Target, a PTS EIIA type-2 domain-containing protein from Lactobacillus: MKIDERFEKISYTNQSNLIDQISDLIMKKEPRLSKKAILQDIDVRNKLGEGLMSSTVLSMHIQDKLVQHDMVLYINLNRSFSYSSMTLHQKFNINKLVIIVVNPEHQLDHLSKLEDFIEN

Starting binder, a 122-residue nanobody: QVQLQESGGGLVQAGGSLRLSCTTSGFTLSMFVISWFRQAPGEEREFVGAITWNGDITYYADSVKGRFTISRDNAKNTFYLQMNSLKTEDTAVYYCAAALALATDPRFYSYWGQGTQVTVSS

Computed backbone of the complex, before any changes:
Amino acid sequence: MKIDERFEKISYTNQSNLIDQISDLIMKKEPRLSKKAILQDIDVRNKLGEGLMSSTVLSMHIQDKLVQHDMVLYINLNRSFSYSSMTLHQKFNINKLVIIVVNPEHQLDHLSKLEDFIEN
Amino acid sequence: QVQLQESGGGLVQAGGSLRLSCTTSGFTLSMFVISWFRQAPGEEREFVGAITWNGDITYYADSVKGRFTISRDNAKNTFYLQMNSLKTEDTAVYYCAAALALATDPRFYSYWGQGTQVTVSS
């Protein structure tokens, strides 16, 4: 199954508003997911590890059986937020997000646009 | 499809050095965090260290810190584990593994190599 890769820009104000905007983007393509389910999916995955992909790029994972069409959102933030790493005991200024939305019963496909996104 | 292959294992005397390689194929190296794990007989897989795709974060287990160094080739297809000041306790099968994000728990890693044996003799 081919993953849908989409680019977005988000105006960062605070963490709660950021999550609201992300949830809205997901729900447009996956209307069977509620905001509460999205938050729960993120929390479950975060308990197993951090989403750091680099010093400025953070991933968030939504793994949910209700997902019909696997997708990745590549998000540029209009300003950085400070992320405190529990594993590395250090803060990072995050300006890009990679939001992975997949059905756990599907095999993860190639992320063909990831490299260009991170480098630009 | 991502595939990982370790090489460079072997027999080395305590105090010696060895360099392991992890080659990837199928997809670009720049998409993944690469980690090294090791497993001694009868033990669980143990995190050794990790590097982000662009090399800007490296992180090491306390047991190897200062002795082991993870690096990447500028060509982006190969990652290395340089092991110096080797101890008999470093004897294990060494695995490279890949994930989209940094983790120390092996359950986070979706792609694994087959492993390469490192034996450190006294």
């Amino acid at each position: 199954m081919k993953i849908d890769e989409r680019f977005e820009k988000i105006s960062y104000t605070n963490q709660s508003n950021l999550i609201d905007q992300i949830s809205d983007l997901i729900m447009k393509k996956e209307p069977r997911l509620s905001k509460k389910a999205i938050l729960q999916d993120i929390d479950v995955r975060n308990k197993l590890g951090e989403g750091l992909m680099s010093s400025t790029v953070l991933s968030m994972h939504i793994q949910d059986k209700l997902v019909q069409h696997d997708m990745v959102l590549y998000i540029n933030l209009n300003r950085s937020f400070s992320y405190s790493s529990m594993t590395l005991h250090q803060k990072f200024n995050i300006n890009k997000l990679v939001i992975i939305v997949v059905n756990p019963e599907h095999q993860l496909d190639h992320l063909s646009k990831l490299e260009d996104f991170i480098e630009n | 499809q991502v595939q990982l292959q370790e090489s460079g294992g072997g027999l080395v005397q305590a105090g010696g050095s060895l360099r392991l390689s992890c080659t990837t194929s199928g997809f670009t190296l720049s998409m993944f965090v690469i980690s090294w794990f090791r497993q001694a007989p009868g033990e669980e897989r143990e995190f050794v260290g990790a590097i982000t795709w662009n090399g800007d974060i490296t992180y090491y287990a306390d047991s190897v810190k200062g002795r082991f160094t993870i690096s990447r080739d500028n060509a982006k297809n190969t990652f290395y584990l340089q092991m110096n000041s080797l101890k008999t306790e470093d004897t294990a099968v060494y695995y490279c593994a890949a994930a989209l994000a940094l983790a120390t728990d092996p359950r986070f890693y979706s792609y694994w190599g087959q492993g390469t044996q490192v034996t450190v003799s006294s």

The site spanned target loop residues G51 to S55, a patch formed by T87, L88 and F92, helical residues R45 and L48, and a stretch from H110 to E119. The nanobody met it with all three CDRs, and its framework K76 formed salt bridges with target E115 and E119. Residues were numbered sequentially along each chain, without an antibody scheme. All structures and changes in binding were computed, and none was confirmed by measurement. The starting binder served as the initial reference.

F108S replaced a CDR3 phenylalanine that rested against target R45 and L48. By the model's reckoning, the variant was about as good a binder as the reference, which was kept. The serine formed a hydrogen bond to the backbone of target L48. That bond may have offset the lost packing, or the ring may have contributed little.

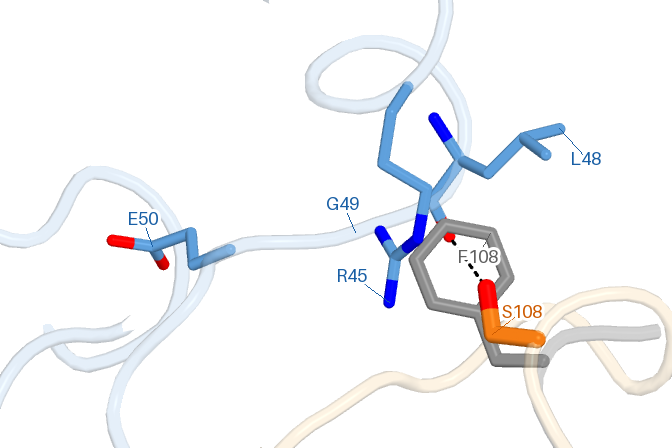
Binder F108S beside target R45, L48, G49 and E50, with the old side chain gray, the new one orange and the target residues blue. Here and below, any dashes link polar atoms that lie close in one sampled model; a bond that most other predictions lack is treated as absent in the text.

T104Y enlarged a CDR3 threonine that only grazed target T87. The replacement was expected to leave the strength of the complex about unchanged, and was not carried forward. The tyrosine lay against target L48, G49 and T87, with a hydrogen bond to T87 and a main-chain bond to L48. These added contacts did not explain the neutral result.

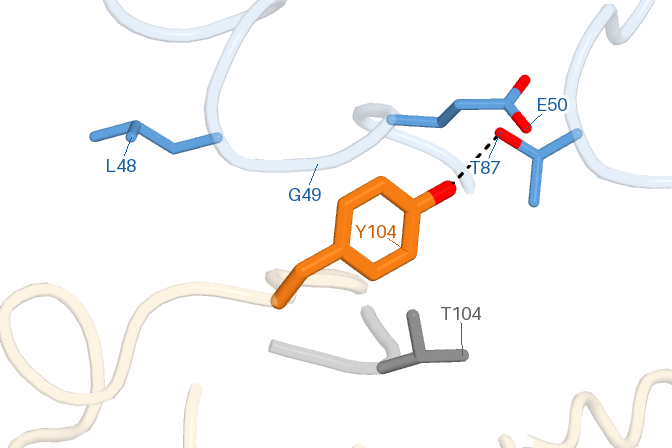
Binder T104Y with target L48, G49, E50 and T87.

W53R put a positive charge in CDR2, where tryptophan had leaned on target I118 and E119. The predicted binding outlook was neutral, and the reference stood. The arginine made only glancing contact with target M53. Since losing the indole cost so little, its packing was probably dispensable.

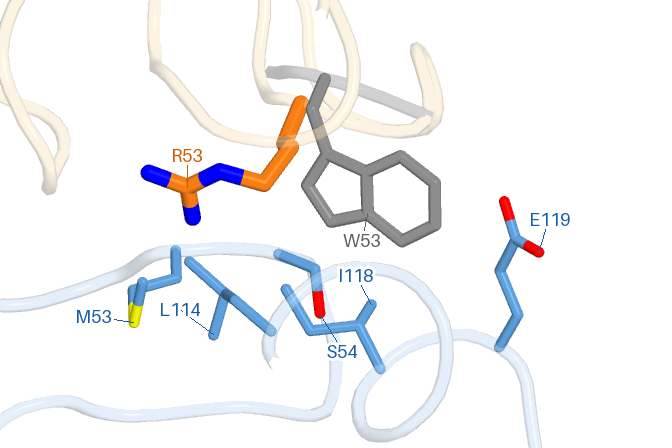
Binder W53R with target M53, S54, L114, I118 and E119.

T28M/D56N changed two loops. In CDR1, T28 had touched target H110; in CDR2, D56 had contacted target S54 and S55, hydrogen bonding to both the backbone and side chain of S55. The computed verdict was a severely impaired binder. No reliable bound arrangement emerged, and this pair alone could not show which replacement was responsible.

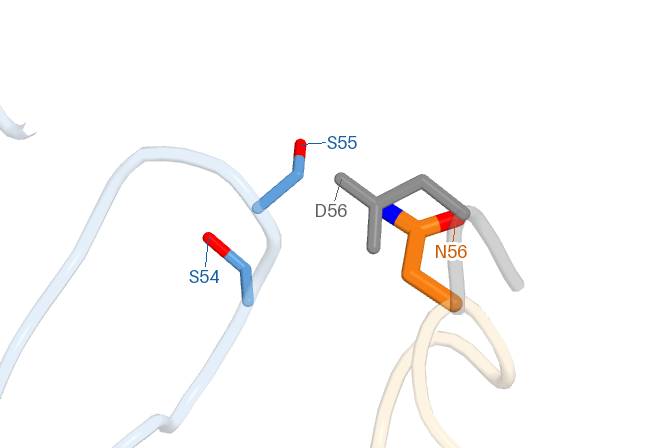
Binder D56N, one replacement of the pair, with target S54 and S55.

D56R reversed the charge of the binder aspartate bonded to target S55. The model rated the variant a far weaker binder than the reference and could not place it with confidence. A long, positive side chain was probably a poor substitute for a short hydrogen-bond acceptor against this loop.

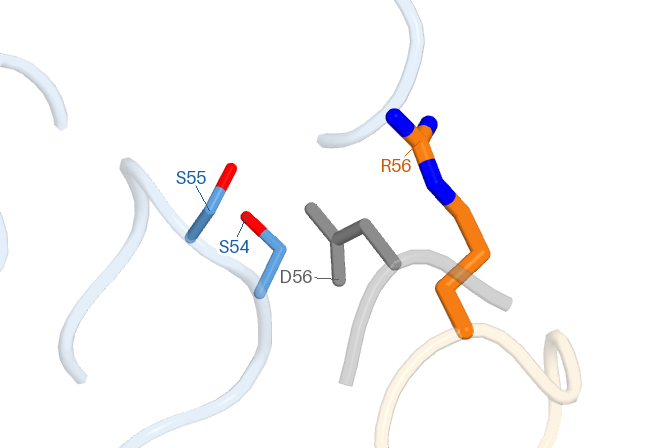
Binder D56R with target S54 and S55.

D56H exchanged the same aspartate, next to target S54 and S55, for an imidazole ring. This was expected to weaken the complex greatly. The binding geometry was left uncertain. Histidine can accept a hydrogen bond, but apparently could not reproduce the shape or charge of the carboxylate.

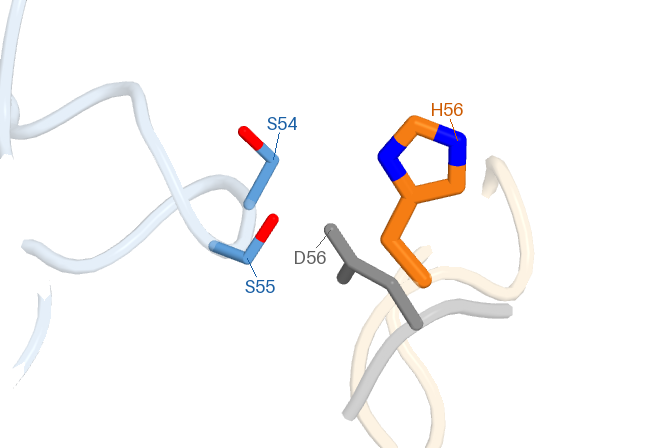
Binder D56H with target S54 and S55.

D56R/L102F combined the arginine opposite target S55 with a replacement of CDR3 L102, whose main chain had bonded to that of target L52. The predicted outlook was strongly negative, with no dependable model of the complex. D56R had been very damaging alone, so the result showed only that phenylalanine did not rescue it.

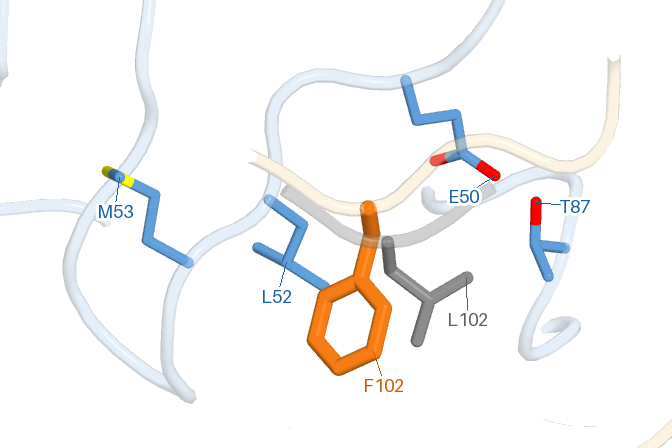
Binder L102F with target E50, L52, M53 and T87.

T52S/S110D removed a methyl group from CDR2 T52, which had touched target M53 and S54, and added a charge at CDR3 S110, which had no persistent target contact. The computed verdict was an improved binder, and it became the reference. Binder S52 touched only target S54, while D110 still had no steady partner. Elsewhere, binder W53 gained contact with target S54, binder R107 reached target L48, and the backbone of binder F108 bonded to target R45. Binder D56 and L100 lost their packing against target S54 and L111, respectively. The loops may have settled differently, but neither replacement could be credited alone.

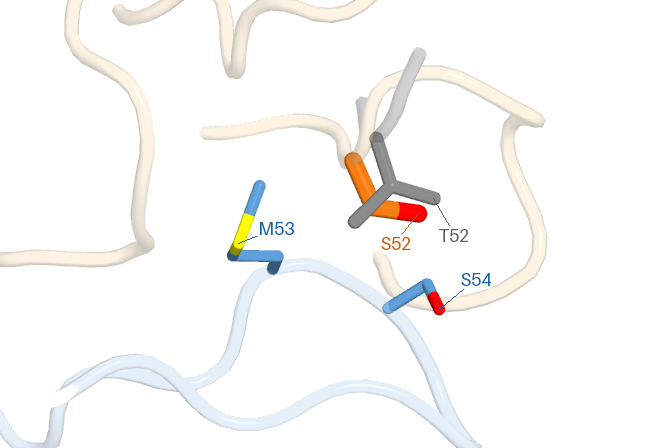
Binder T52S with target M53 and S54.

F27H/D56S altered the CDR1 phenylalanine lying against target H110 and the CDR2 aspartate bonded to target S55. By the model's estimate, the variant bound far more weakly than the new reference. Binder H27 had no lasting contact, and S56 kept the hydrogen bonds to target S55 but lost the packing. Either change could have been responsible; those hydrogen bonds were evidently not enough to protect the pair.

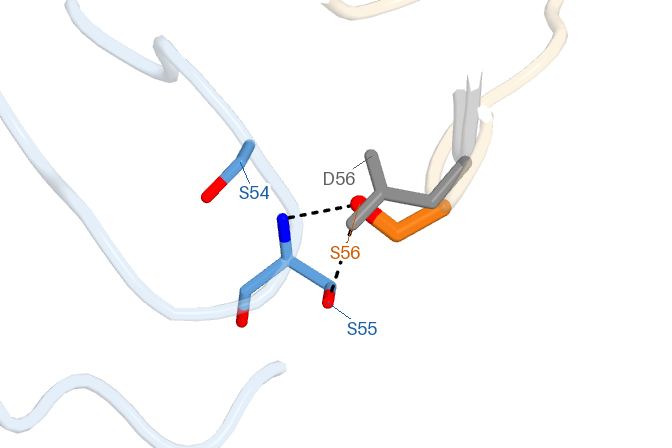
Binder D56S with target S54 and S55.

L102D introduced a carboxylate where the CDR3 backbone paired with target L52. The replacement was expected to weaken the complex sharply, and no trustworthy placement was found. Although the leucine's contact ran through its main chain, the side chain seemed to matter. A negative charge near target E50, or the cost of shielding it from water, may have disrupted the pairing.

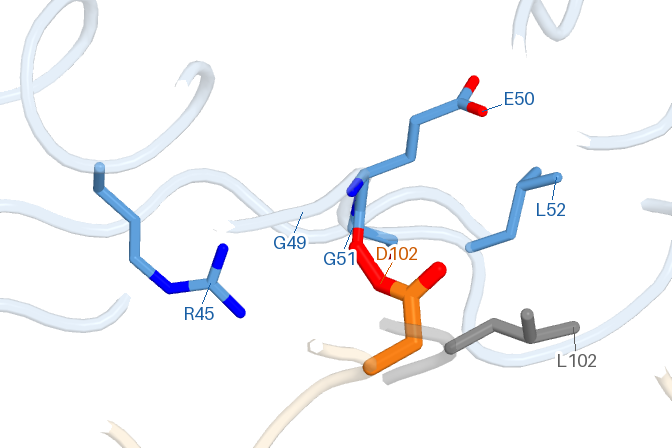
Binder L102D with target R45, G49, E50, G51 and L52.

Y59K/L102H replaced the CDR2 tyrosine resting on target T87 and L88, together with the CDR3 leucine paired with target L52. The modelled outlook was strongly negative, and the bound arrangement was unresolved. Both replacements reduced hydrophobic character, a plausible cause, but their effects could not be separated.

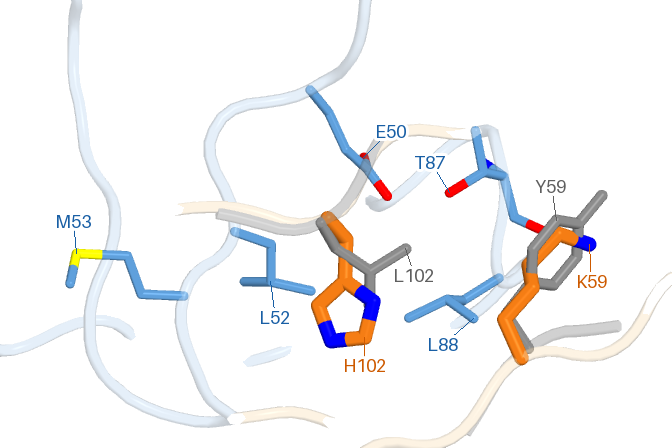
Binder Y59K/L102H with target E50, L52, M53, T87 and L88.

S52K placed a long, charged side chain where the CDR2 serine touched target S54. The predicted verdict was a greatly impaired binder. The model gave no convincing complex. With threonine and serine both accommodated here, lysine was probably too large, or its charge unwelcome so near the target loop.

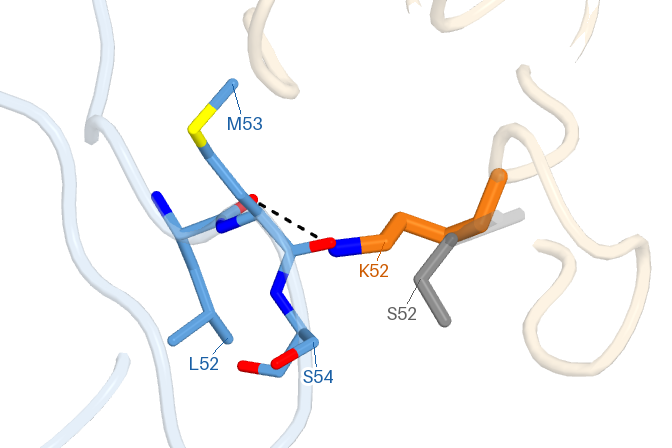
Binder S52K with target L52, M53 and S54.

D56N, now on its own, turned the binder carboxylate bonded to target S55 into an amide. The model judged the variant a much weaker binder than the reference and did not settle on a position for it. Because asparagine nearly matches aspartate in size, the loss pointed to a need for the charge or the paired acceptor oxygens. That reading also fitted the variants with arginine, histidine and serine here.

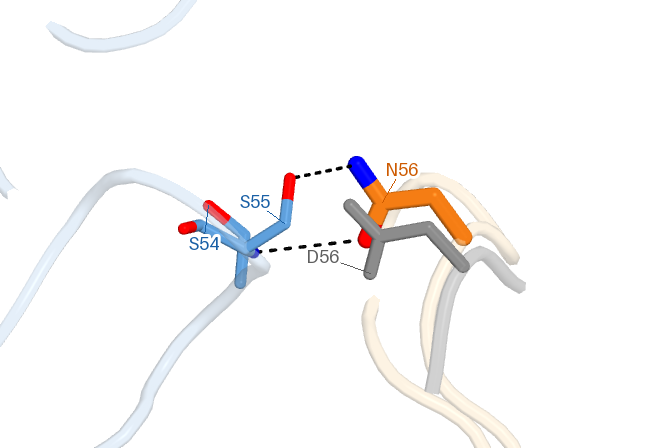
Binder D56N with target S54 and S55.

F108V shortened the CDR3 residue that, in this reference, contacted target R45, L48, G49 and H61 and bonded to R45 through its backbone. The replacement was expected to strengthen the complex, and the variant became the reference. Valine kept only the packing against target R45 and L48. Meanwhile, binder M31 reached target E119, binder F32 met target L108, and binder W53 formed a main-chain bond with target M53. A compact hydrophobe may have let the binder seat better while preserving packing that serine had lost, although serine was tested in an earlier background.

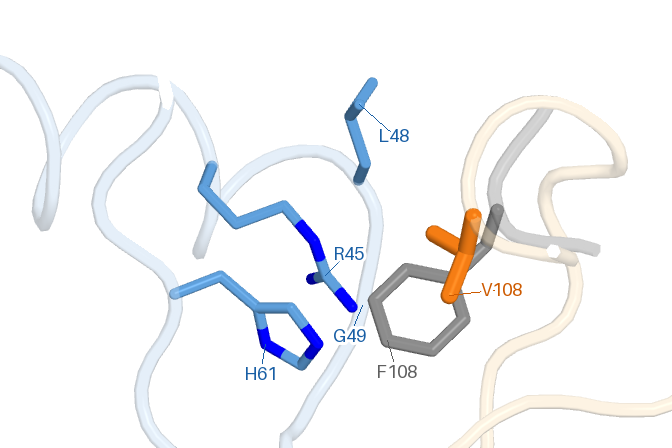
Binder F108V with target R45, L48, G49 and H61.

F32G/D105N removed the CDR1 ring touching target L108 and neutralized the CDR3 aspartate lying against target L48. The computed outlook was strongly negative. Binder G32 and N105 merely brushed target M53 and L48, respectively, and binder M31 lost target L114, E115 and I118. New contacts from binder W53 to target E119 and binder L102 to target L88 did not compensate. Glycine may have loosened CDR1, but the amide could also have contributed.

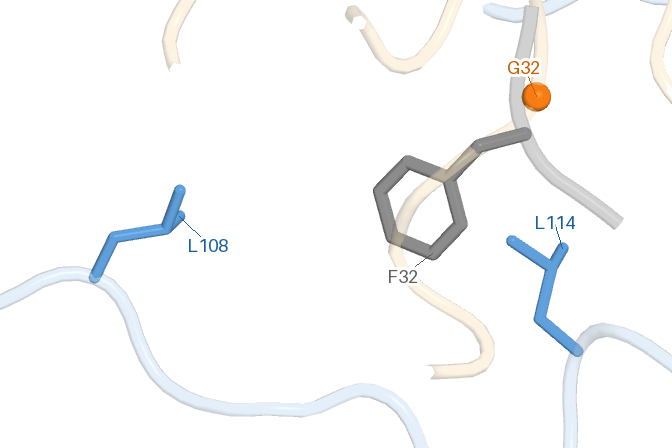
Binder F32G with target L108 and L114.

D105L set a hydrophobic side chain in place of the binder aspartate next to target L48. The modelled verdict was a severely impaired binder. Leucine still touched L48, but binder M31, F32 and V33 lost their respective contacts with target E119, L108 and M53. The aspartate may have supported a CDR3 shape that also positioned CDR1, which would be consistent with the variant containing D105N.

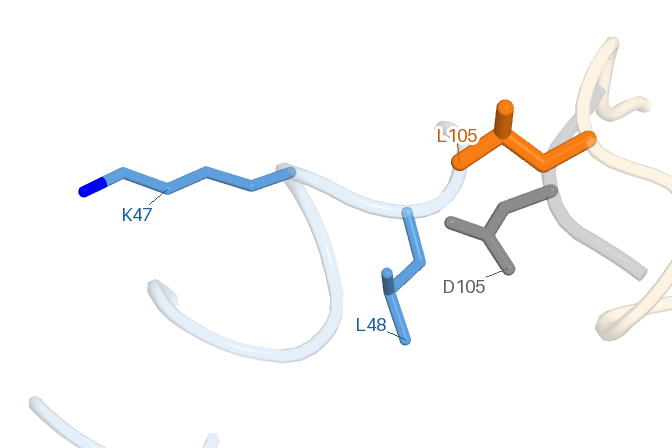
Binder D105L with target K47 and L48.

W53S trimmed the CDR2 tryptophan, which by now contacted target M53, S54 and I118, with a hydrogen bond to S54 and a main-chain bond to M53. By the model's reckoning, the variant was a stronger binder, and it became the reference. Serine kept the main-chain bond and added a hydrogen bond to the backbone of target M53. Binder S30 bonded to target E115, and binder F32 and I57 reached target L114 and L52, respectively. Packing was lost between binder D56 and target S54, and between binder L102 and target L52. A short hydroxyl-bearing side chain probably fitted against the target backbone in a way that neither tryptophan nor arginine could.

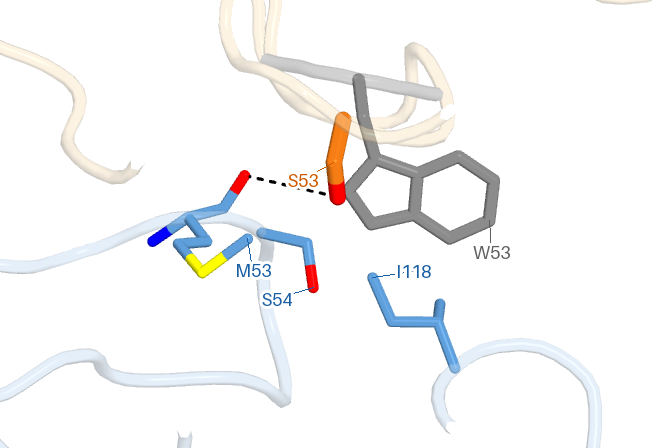
Binder W53S with target M53, S54 and I118.

A101T added a branched, polar side chain where the CDR3 alanine sat against target G51. It was expected to weaken the complex and was not kept. Threonine retained that contact and bonded to the backbone of target E50, but binder R107 lost target L48. The extra bulk may have shifted CDR3 enough to outweigh the new bond.

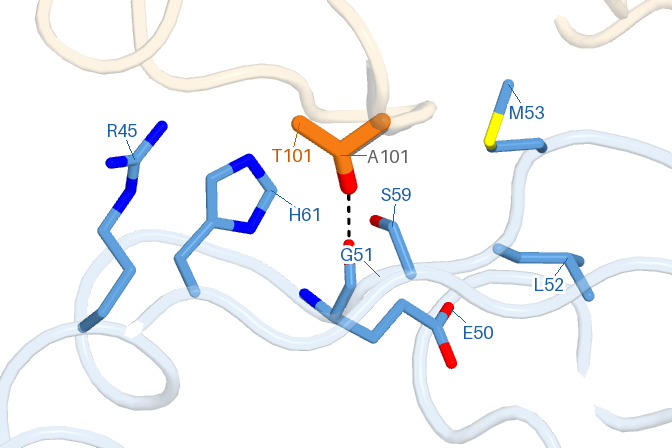
Binder A101T with target R45, E50, G51, L52, M53, S59 and H61.

The best design carried T52S/W53S/F108V/S110D. It was predicted to bind far better than the starting nanobody, with a confidently modelled interface.

Its sequence: QVQLQESGGGLVQAGGSLRLSCTTSGFTLSMFVISWFRQAPGEEREFVGAISSNGDITYYADSVKGRFTISRDNAKNTFYLQMNSLKTEDTAVYYCAAALALATDPRVYDYWGQGTQVTVSS

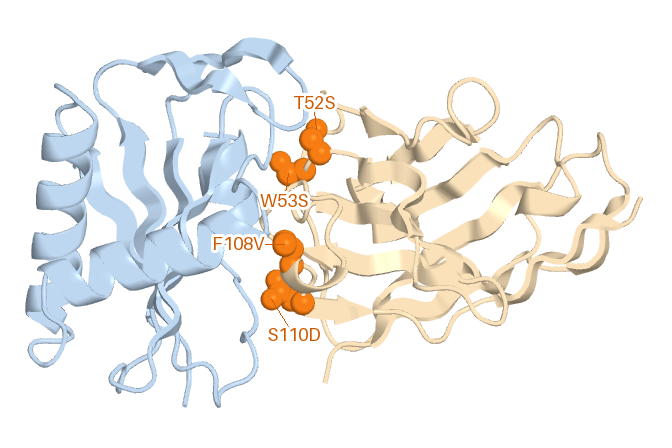
The whole final complex, with the target pale blue, the binder pale orange and the side chains that differed from the start as orange spheres.

Overall, the predictions favored a binder fitted closely to the target loop from G51 to S55. That meant aspartate at binder position 56 to engage target S55, small hydroxyl-bearing residues at binder 52 and 53, and alanine at 101. Binder S53 and L102 supplied main-chain bonds to target M53 and L52, respectively.

Around that loop, the favored contacts were largely hydrophobic. Binder M31 and F32 covered the target surface around L108, L114 and I118, while binder I57 and Y59 met the patch of target T87, L88 and F92, and binder F27 touched target H110, though none of these was tested alone. Near target R45 and L48, the predictions preferred a compact valine at binder 108 and the original aspartate at 105.

The predictions went against every tested substitute for binder D56, even asparagine, and against lysine at 52, threonine at 101, aspartate at 102 and leucine at 105. Extra bulk or an extra hydrogen bond was no assurance of a gain. The variants with better predicted binding each had a smaller side chain at the interface, accompanied by new contacts elsewhere in the binder's loops.